Side-chain substitutions in a minibinder against a YcnI-like protein

The target is a YcnI-like domain-containing protein from Hyphomicrobiales.

Target sequence: MRNLKFGVQTFLGAAALIVPLCAQAHVSLDNKEVRAGSTVKFVLVVPHGCAGSPTIALKVALPPELAEIKPQPKPGWLLTSKVEEKRVAAADAEIDAHGGHGAEIREITWSEGKLDDAHYDEFVFRAKVRDSIPASEIFVPVVQQCESGTQRWIEVPQSDRTASELKYPAPSVKIRPGP

Starting binder sequence: MTRAEREAEETLRLVIESEEVVLANPKFAGMSAYLARARARLLGDDLGDPEQRRAIREAKAALERFLRRARQ

Folding the sequences together gives this model.
């Protein structure tokens, strides 16, 4: 009887099948680029829970580059928003009434839900990208609360570290100039 | 309101003011990433956590320095 269990060949075959799926482990934006001055649907992707624990809340900090925020209701989740007063630039003072006068949503919370670790889901809001943005990238920090544990996707690159070196990067998207 | 809550509220006010400065003046665009992190620290954080309180204090001090420079 020949030992055809060449551990090398069986191992090599198993290794080829075990090439790790570098699944996106991070909460991230499905959007890769946005254009200044446009109204965009922003899609936050939650690919898993916190070390296997289900997600029960998602808190989102809205950066100043975004205006006219409208979060999408999600069946089975409580949707709340935190509004903060801001000085309105003269150009913005004439924004119509449905956008609110000097008040902008700066925090969105989906809570009281349950997203199993084995599932993924999307959390969506619409926003206008401001016409004049000095930055080339928008960061949208997220706090993911689970039944057990909390993950903070809040890290941003600094001059001595690149985005690929961050463990828990804030979701981000690049900005292209407007037309 | 606790001392930590007052400090967090004041830091948020400084974040909002700093964001307005950055939006108005492109030479400060490099602050956008820092301001995003500062706002995220204030996002419903556990103010009982000493590390979070320290991070908020550091952000407050940094934003005060930024605003002083920006007003010159």
């Amino acid at each position: 009887m020949r030992n055809l269990k060449f551990g090398v060949q069986t191992f090599l075959g198993a290794a080829a099948l075990i090439v790790p799926l570098c699944a996106q482990a991070h909460v991230s934006l499905d959007n890769k680029e946005v254009r200044a001055g446009s109204t965009v649907k922003f899609v936050l992707v939650v690919p898993h829970g916190c070390a296997g624990s289900p997600t029960i809340a998602l808190k989102v900090a809205l950066p100043p580059e975004l205006a006219e925020i409208k979060p999408q209701p999600k069946p089975g989740w409580l949707l709340t928003s935190k509004v903060e007063e801001k000085r309105v630039a003269a150009a913005d003072a004439e924004i119509d009434a449905h956008g609110g006068h000097g008040a902008e949503i700066r925090e969105i919370t989906w809570s009281e839900g349950k997203l199993d670790d084995a599932h993924y889901d999307e959390f969506v809001f619409r926003a206008k990208v401001r016409d004049s943005i000095p930055a080339s990238e928008i960061f949208v920090p997220v706090v993911q609360q689970c039944e057990s544990g909390t993950q903070r996707w809040i890290e941003v690159p600094q001059s001595d570290r690149t985005a690929s070196e961050l463990k828990y990067p804030a979701p981000s998207v690049k900005i292209r100039p407007g037309p | 309101m606790t001392r930590a809550e007052r400090e967090a509220e004041e830091t948020l006010r400084l974040v909002i003011e700093s964001e307005e400065v950055v939006l108005a003046n492109p030479k400060f665009a490099g602050m956008s990433a820092y301001l995003a992190r500062a706002r995220a620290r204030l996002l419903g954080d556990d103010l009982g956590d000493p590390e979070q309180r320290r991070a908020i204090r550091e952000a407050k001090a940094a934003l005060e320095r930024f605003l002083r420079r920006a007003r010159q």

All structures and binding effects here are model predictions, and experiments might show something different.

1. With A40T, in helix 2 of the binder, predicted binding is far weaker than for the starting design, which remains the incumbent. Ala40 rests against the target's Pro141 and Ile154, whereas the threonine candidate cannot be placed reliably. A branched, partly polar side chain probably fits poorly in this tight, nonpolar spot.

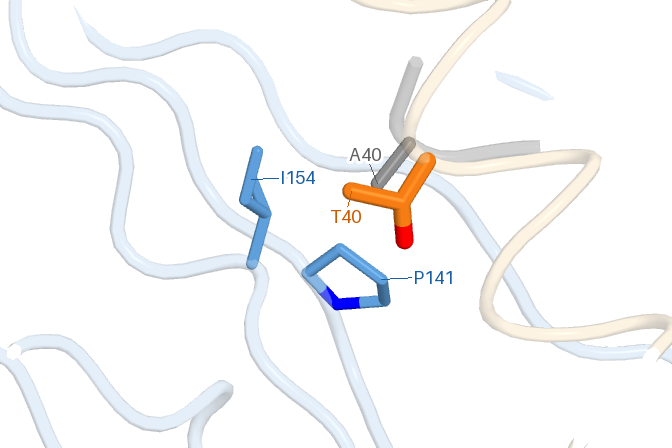
A40T beside target Pro141 and Ile154, with the old side chain gray, the new one orange and target residues blue. These views use one predicted model apiece and draw its polar contacts as dashes; the discussion ignores those that don't recur across predictions.

2. L23M, in helix 1, is strongly favored by the calculation and is carried forward. Leu23 touches target Pro64 and Arg130; Met23 keeps Pro64 and exchanges Arg130 for Glu65 and Pro134. Binder Val22 also reaches Pro134, while binder Glu20 loses a hydrogen bond to the backbone of target Arg87. The flexible, unbranched methionine may help the helix settle, at least in this sequence background.

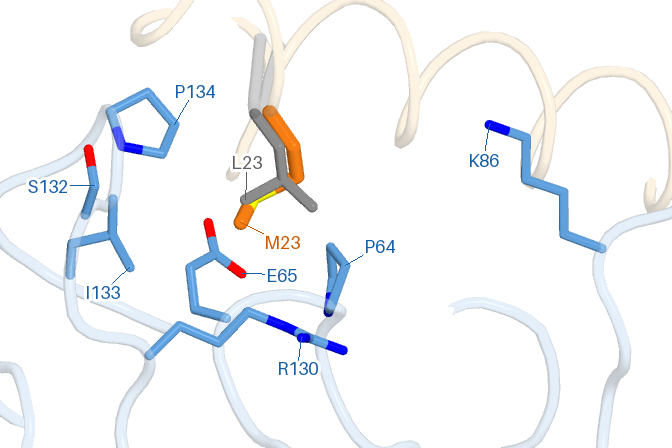
L23M among target residues including Pro64, Glu65, Arg130 and Pro134.

3. The helix 2 substitution A36Y is predicted to be very damaging and is dropped. Ala36 lies on target Pro141. Tyrosine instead meets Pro63, Phe139 and Val156 and hydrogen-bonds to Glu65, but binder Met23 loses target Glu65 and Pro134. The large ring seems to gain its contacts by displacing its neighbors.

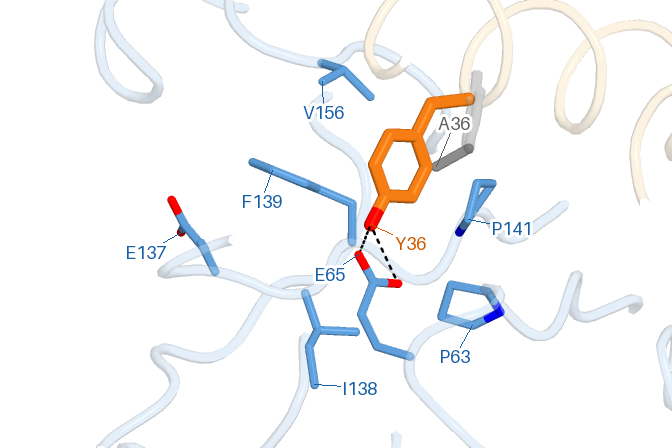
A36Y with target Pro63, Glu65, Phe139, Pro141 and Val156.

4. A candidate combining E20Q in helix 1, A29L in helix 2 and D46E in the following loop is predicted to bind more weakly, so the incumbent stays. Gln20 only grazes the target, and Leu29 adds target Glu65 to alanine's contact with Pro134. Binder Asp46 forms a salt bridge with target Arg152, whereas the longer Glu46 hydrogen-bonds to Thr150. Losing that charge pair may matter, but the three effects cannot be separated.

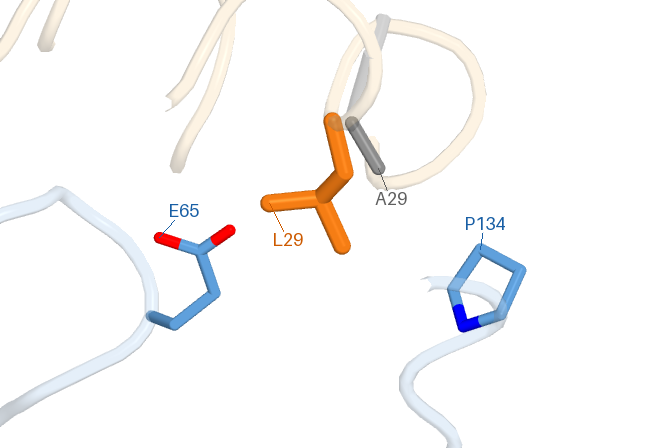
A29L near target Glu65 and Pro134, with the old binder superimposed on the new pose.

5. Predicted binding is much stronger with R37Y, in helix 2, and this candidate becomes the incumbent. Arg37 contacts only target Val156, while Tyr37 covers both Ile154 and Val156. An aromatic ring plausibly suits these hydrophobic side chains better than a flexible, charged arginine does. Elsewhere, binder Glu19 gains a salt bridge with target Arg106.

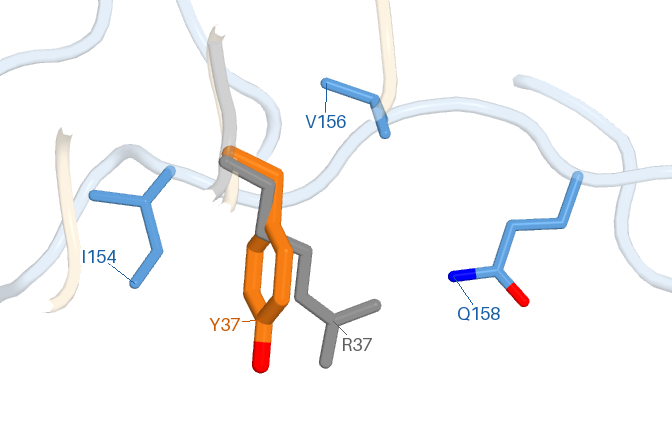
R37Y beside target Ile154, Val156 and Gln158.

6. Together, E19I and E20Q in helix 1 and A40L in helix 2 are heavily disfavored by the calculation and are discarded. No dependable complex emerges, so only the old contacts offer clues. Isoleucine cannot replace Glu19's salt bridge to target Arg106, and leucine probably crowds target Pro141 and Ile154. Crowding would agree with A40T, though it is not isolated here.

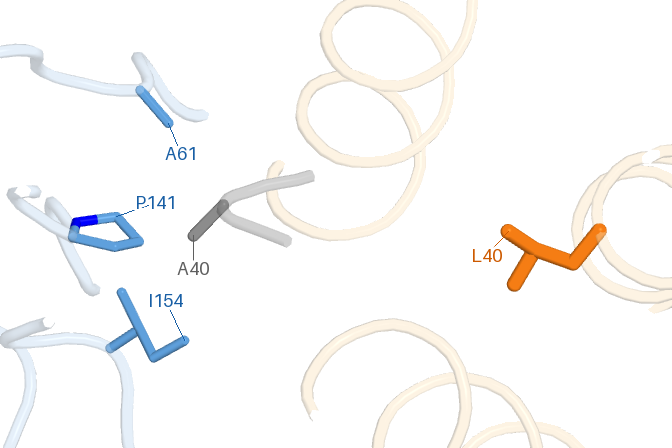
A40L overlaid on the incumbent's pose, with target Ala61, Pro141 and Ile154.

7. L43I, in the loop after helix 2, is predicted to be tolerated, with no clear gain, and leucine stays. Both isomers lie against target Lys59, Val60, Ala61, Glu107 and Val143. This strand surface apparently accepts either branching pattern in a hydrophobic side chain of this size.

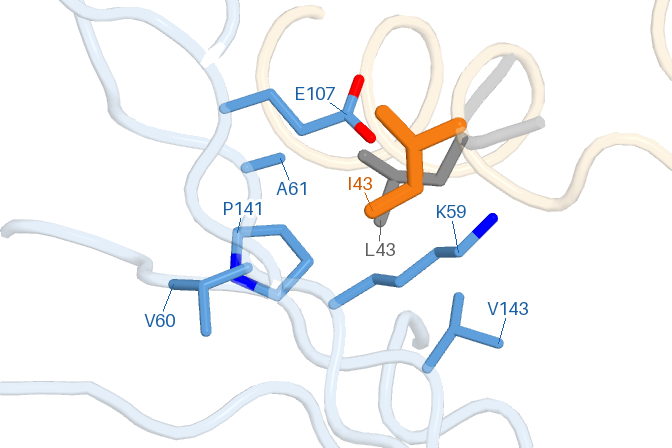
L43I with target Lys59, Val60, Ala61, Glu107 and Val143.

8. The candidate carrying I16Q in helix 1, A40G in helix 2 and D45A in the loop is predicted to bind more tightly, and all three are kept. Ile16 simply touches target Glu84, whereas the amide of Gln16 hydrogen-bonds to Glu84 and Arg87. Gly40 gives up alanine's packing on target Pro141 and Ile154, but the binder backbone at positions 40, 41 and 43 now hydrogen-bonds to target Arg152. Ala45 brushes that arginine, where Asp45 has no lasting contact. Either group of new hydrogen bonds could explain the gain, and no single substitution can take the credit.

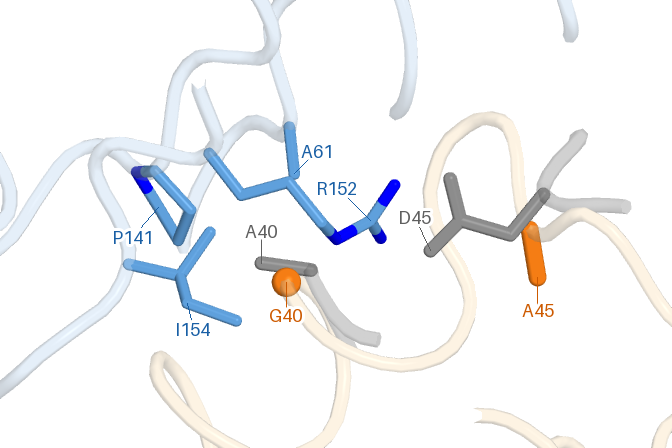
A40G and D45A with target Ala61, Pro141, Arg152 and Ile154.

9. R13L, in helix 1, leaves predicted binding about the same and is not adopted. Arg13 has no stable partner on the target, and leucine only skims target Arg87. The position appears too peripheral for this change of charge to matter.

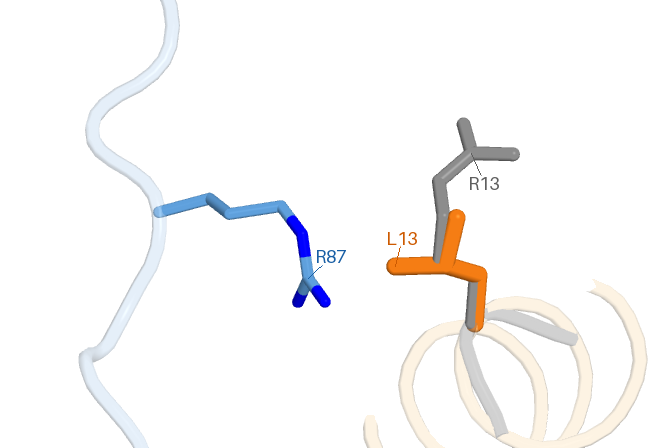
R13L near target Arg87.

10. Predicted binding is weaker when E19Y, G40A and L43T are combined, and the incumbent stands. Tyr19 keeps target Pro64 but loses the salt bridge to Arg106. Thr43 gains a hydrogen bond to target Glu107 yet gives up leucine's contacts with Val60, Ala61 and Val142. Either loss could contribute. Ala40 regains target Pro141 and Ile154 while retaining the backbone hydrogen bond to Arg152, so that bond does not require glycine.

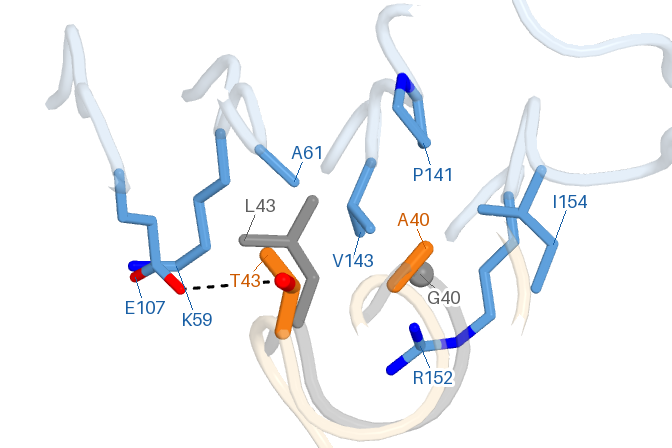
L43T and G40A with target Lys59, Glu107, Pro141, Val143, Arg152 and Ile154.

11. The reversion M23L is predicted to be roughly neutral, and methionine is retained. Leucine keeps target Pro64 but lacks methionine's contacts with Glu65 and Pro134. The contacts do not explain why this exchange matters so much in candidate 2 and so little now; its effect seems to depend on the rest of the binder.

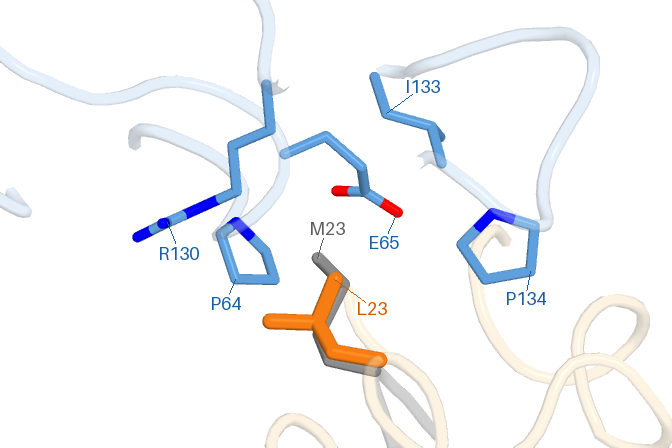
M23L with target Pro64, Glu65, Arg130, Ile133 and Pro134.

12. The calculation is essentially indifferent to R41L, at the end of helix 2, so Arg41 stays. Both residues touch target Ile154 and hydrogen-bond through their backbone to target Arg152. Leucine removes a positive charge near that arginine without evident benefit, suggesting that the repulsion costs little.

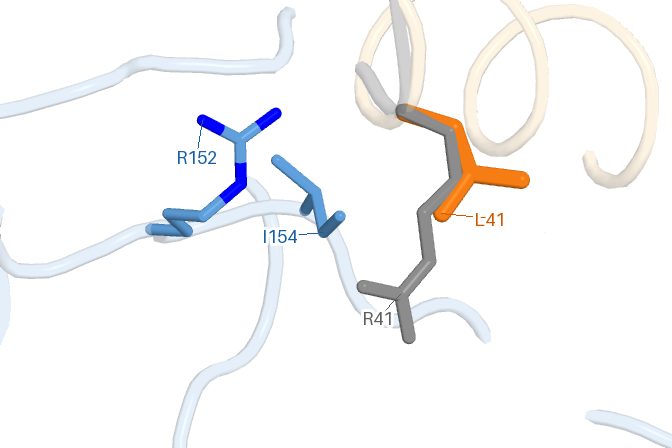
R41L beside target Arg152 and Ile154.

13. With E19R, M23R and L43T, the binder is predicted to bind far more weakly, and the set is rejected. Its placement on the target is uncertain. Judging from the incumbent, Arg19 would turn attraction to target Arg106 into repulsion, Arg23 would bring charge against target Pro64 and Pro134, and Thr43 would shrink the loop's hydrophobic contact. Any of these may contribute.

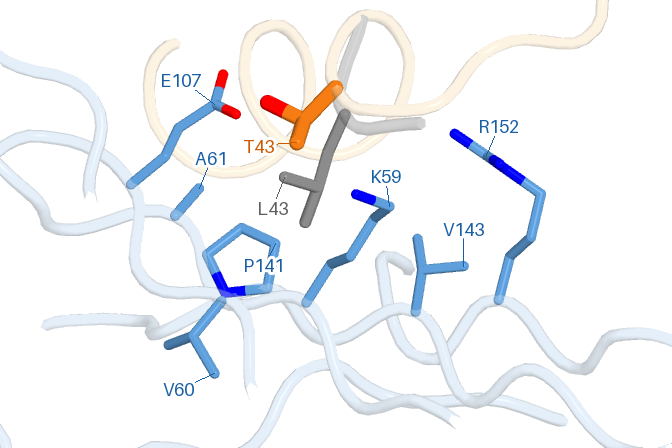
L43T overlaid on the incumbent's pose, with target Lys59, Val60, Ala61, Glu107 and Val143.

14. A33W, Y37F and G40L, all in helix 2, are predicted to be severely damaging as a group and are not kept. The model finds no convincing bound arrangement. In the incumbent, Ala33 sits against target Phe139 and Val156, and the Gly40 backbone meets target Arg152, so bulk at either position could push the helix away. Phe37 loses only a hydroxyl group, though this candidate cannot reveal its share.

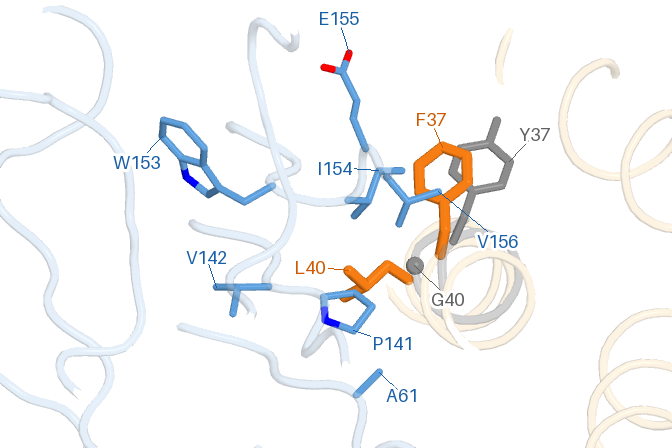
G40L and Y37F overlaid on the incumbent's pose, with target Ala61, Pro141, Ile154 and Val156.

15. Combining E20L in helix 1 with the loop substitutions P26V and L43Y makes predicted binding much weaker, leaving the incumbent in place. Without a trustworthy complex, the causes are conjecture. Leu20 cannot form Glu20's salt bridge with target Arg87, and Tyr43 may be too large for leucine's site around target Val60 and Ala61. Pro26 hardly reaches target Pro134, but its rigidity may shape the binder's turn between helices.

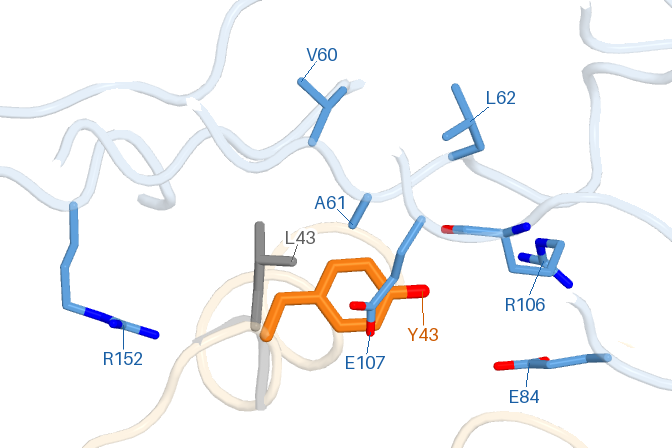
L43Y overlaid on the incumbent's pose, with target Val60, Ala61, Arg106, Glu107 and Arg152.

16. Y37F alone is predicted to be tolerated, about level with the incumbent, which keeps tyrosine. Phenylalanine preserves the contacts with target Ile154 and Val156 and adds Glu155. The ring therefore seems to matter more than the hydroxyl, and the loss in candidate 14 more likely comes from A33W, G40L or both.

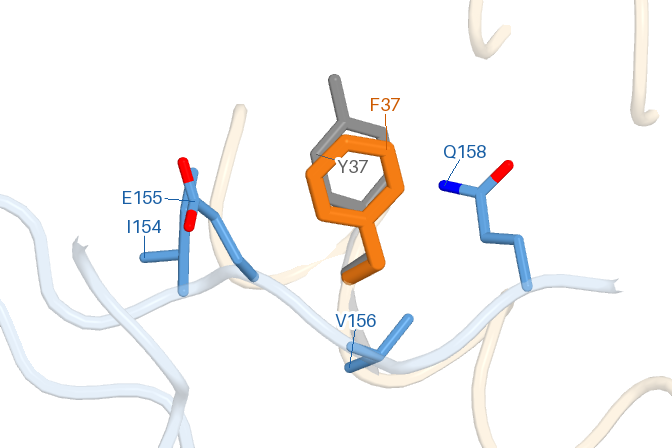
Y37F with target Ile154, Glu155, Val156 and Gln158.

The best design overall is candidate 8, which carries I16Q, L23M, R37Y, A40G and D45A. It is predicted to bind far more tightly than the starting design, with a confidently modelled interface.

Final sequence: MTRAEREAEETLRLVQESEEVVMANPKFAGMSAYLAYARGRLLGADLGDPEQRRAIREAKAALERFLRRARQ

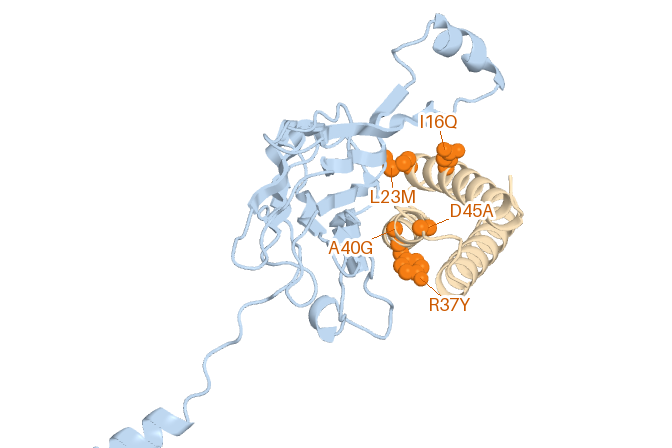
The final complex, with the target pale blue, the binder pale orange and side chains that differ from the start as orange spheres.

Against this target, the predictions favor a binder whose helix 2 presents small residues: alanine at 33 and 36 against target Phe139, Pro141 and Val156, and glycine or alanine at 40. Beside them, position 37 does well with an aromatic ring, tyrosine or phenylalanine, over target Ile154 and Val156. Position 43 suits leucine or isoleucine on the target's strands, with the nearby binder backbone free to hydrogen-bond to target Arg152.

On helix 1, the favored design pairs Gln16, Glu19 and Glu20 with the target's charged Glu84, Arg106 and Arg87, although none of these binder positions is tested alone. Methionine is the safer choice at 23, even though leucine matches it in the final background. The calculations argue most directly against branching at 40 and a large ring at 36. Evidence from combined substitutions also cautions against bulk at 33 or 40, threonine or tyrosine at 43, and removing the acidic side chains that pair with the target's arginines.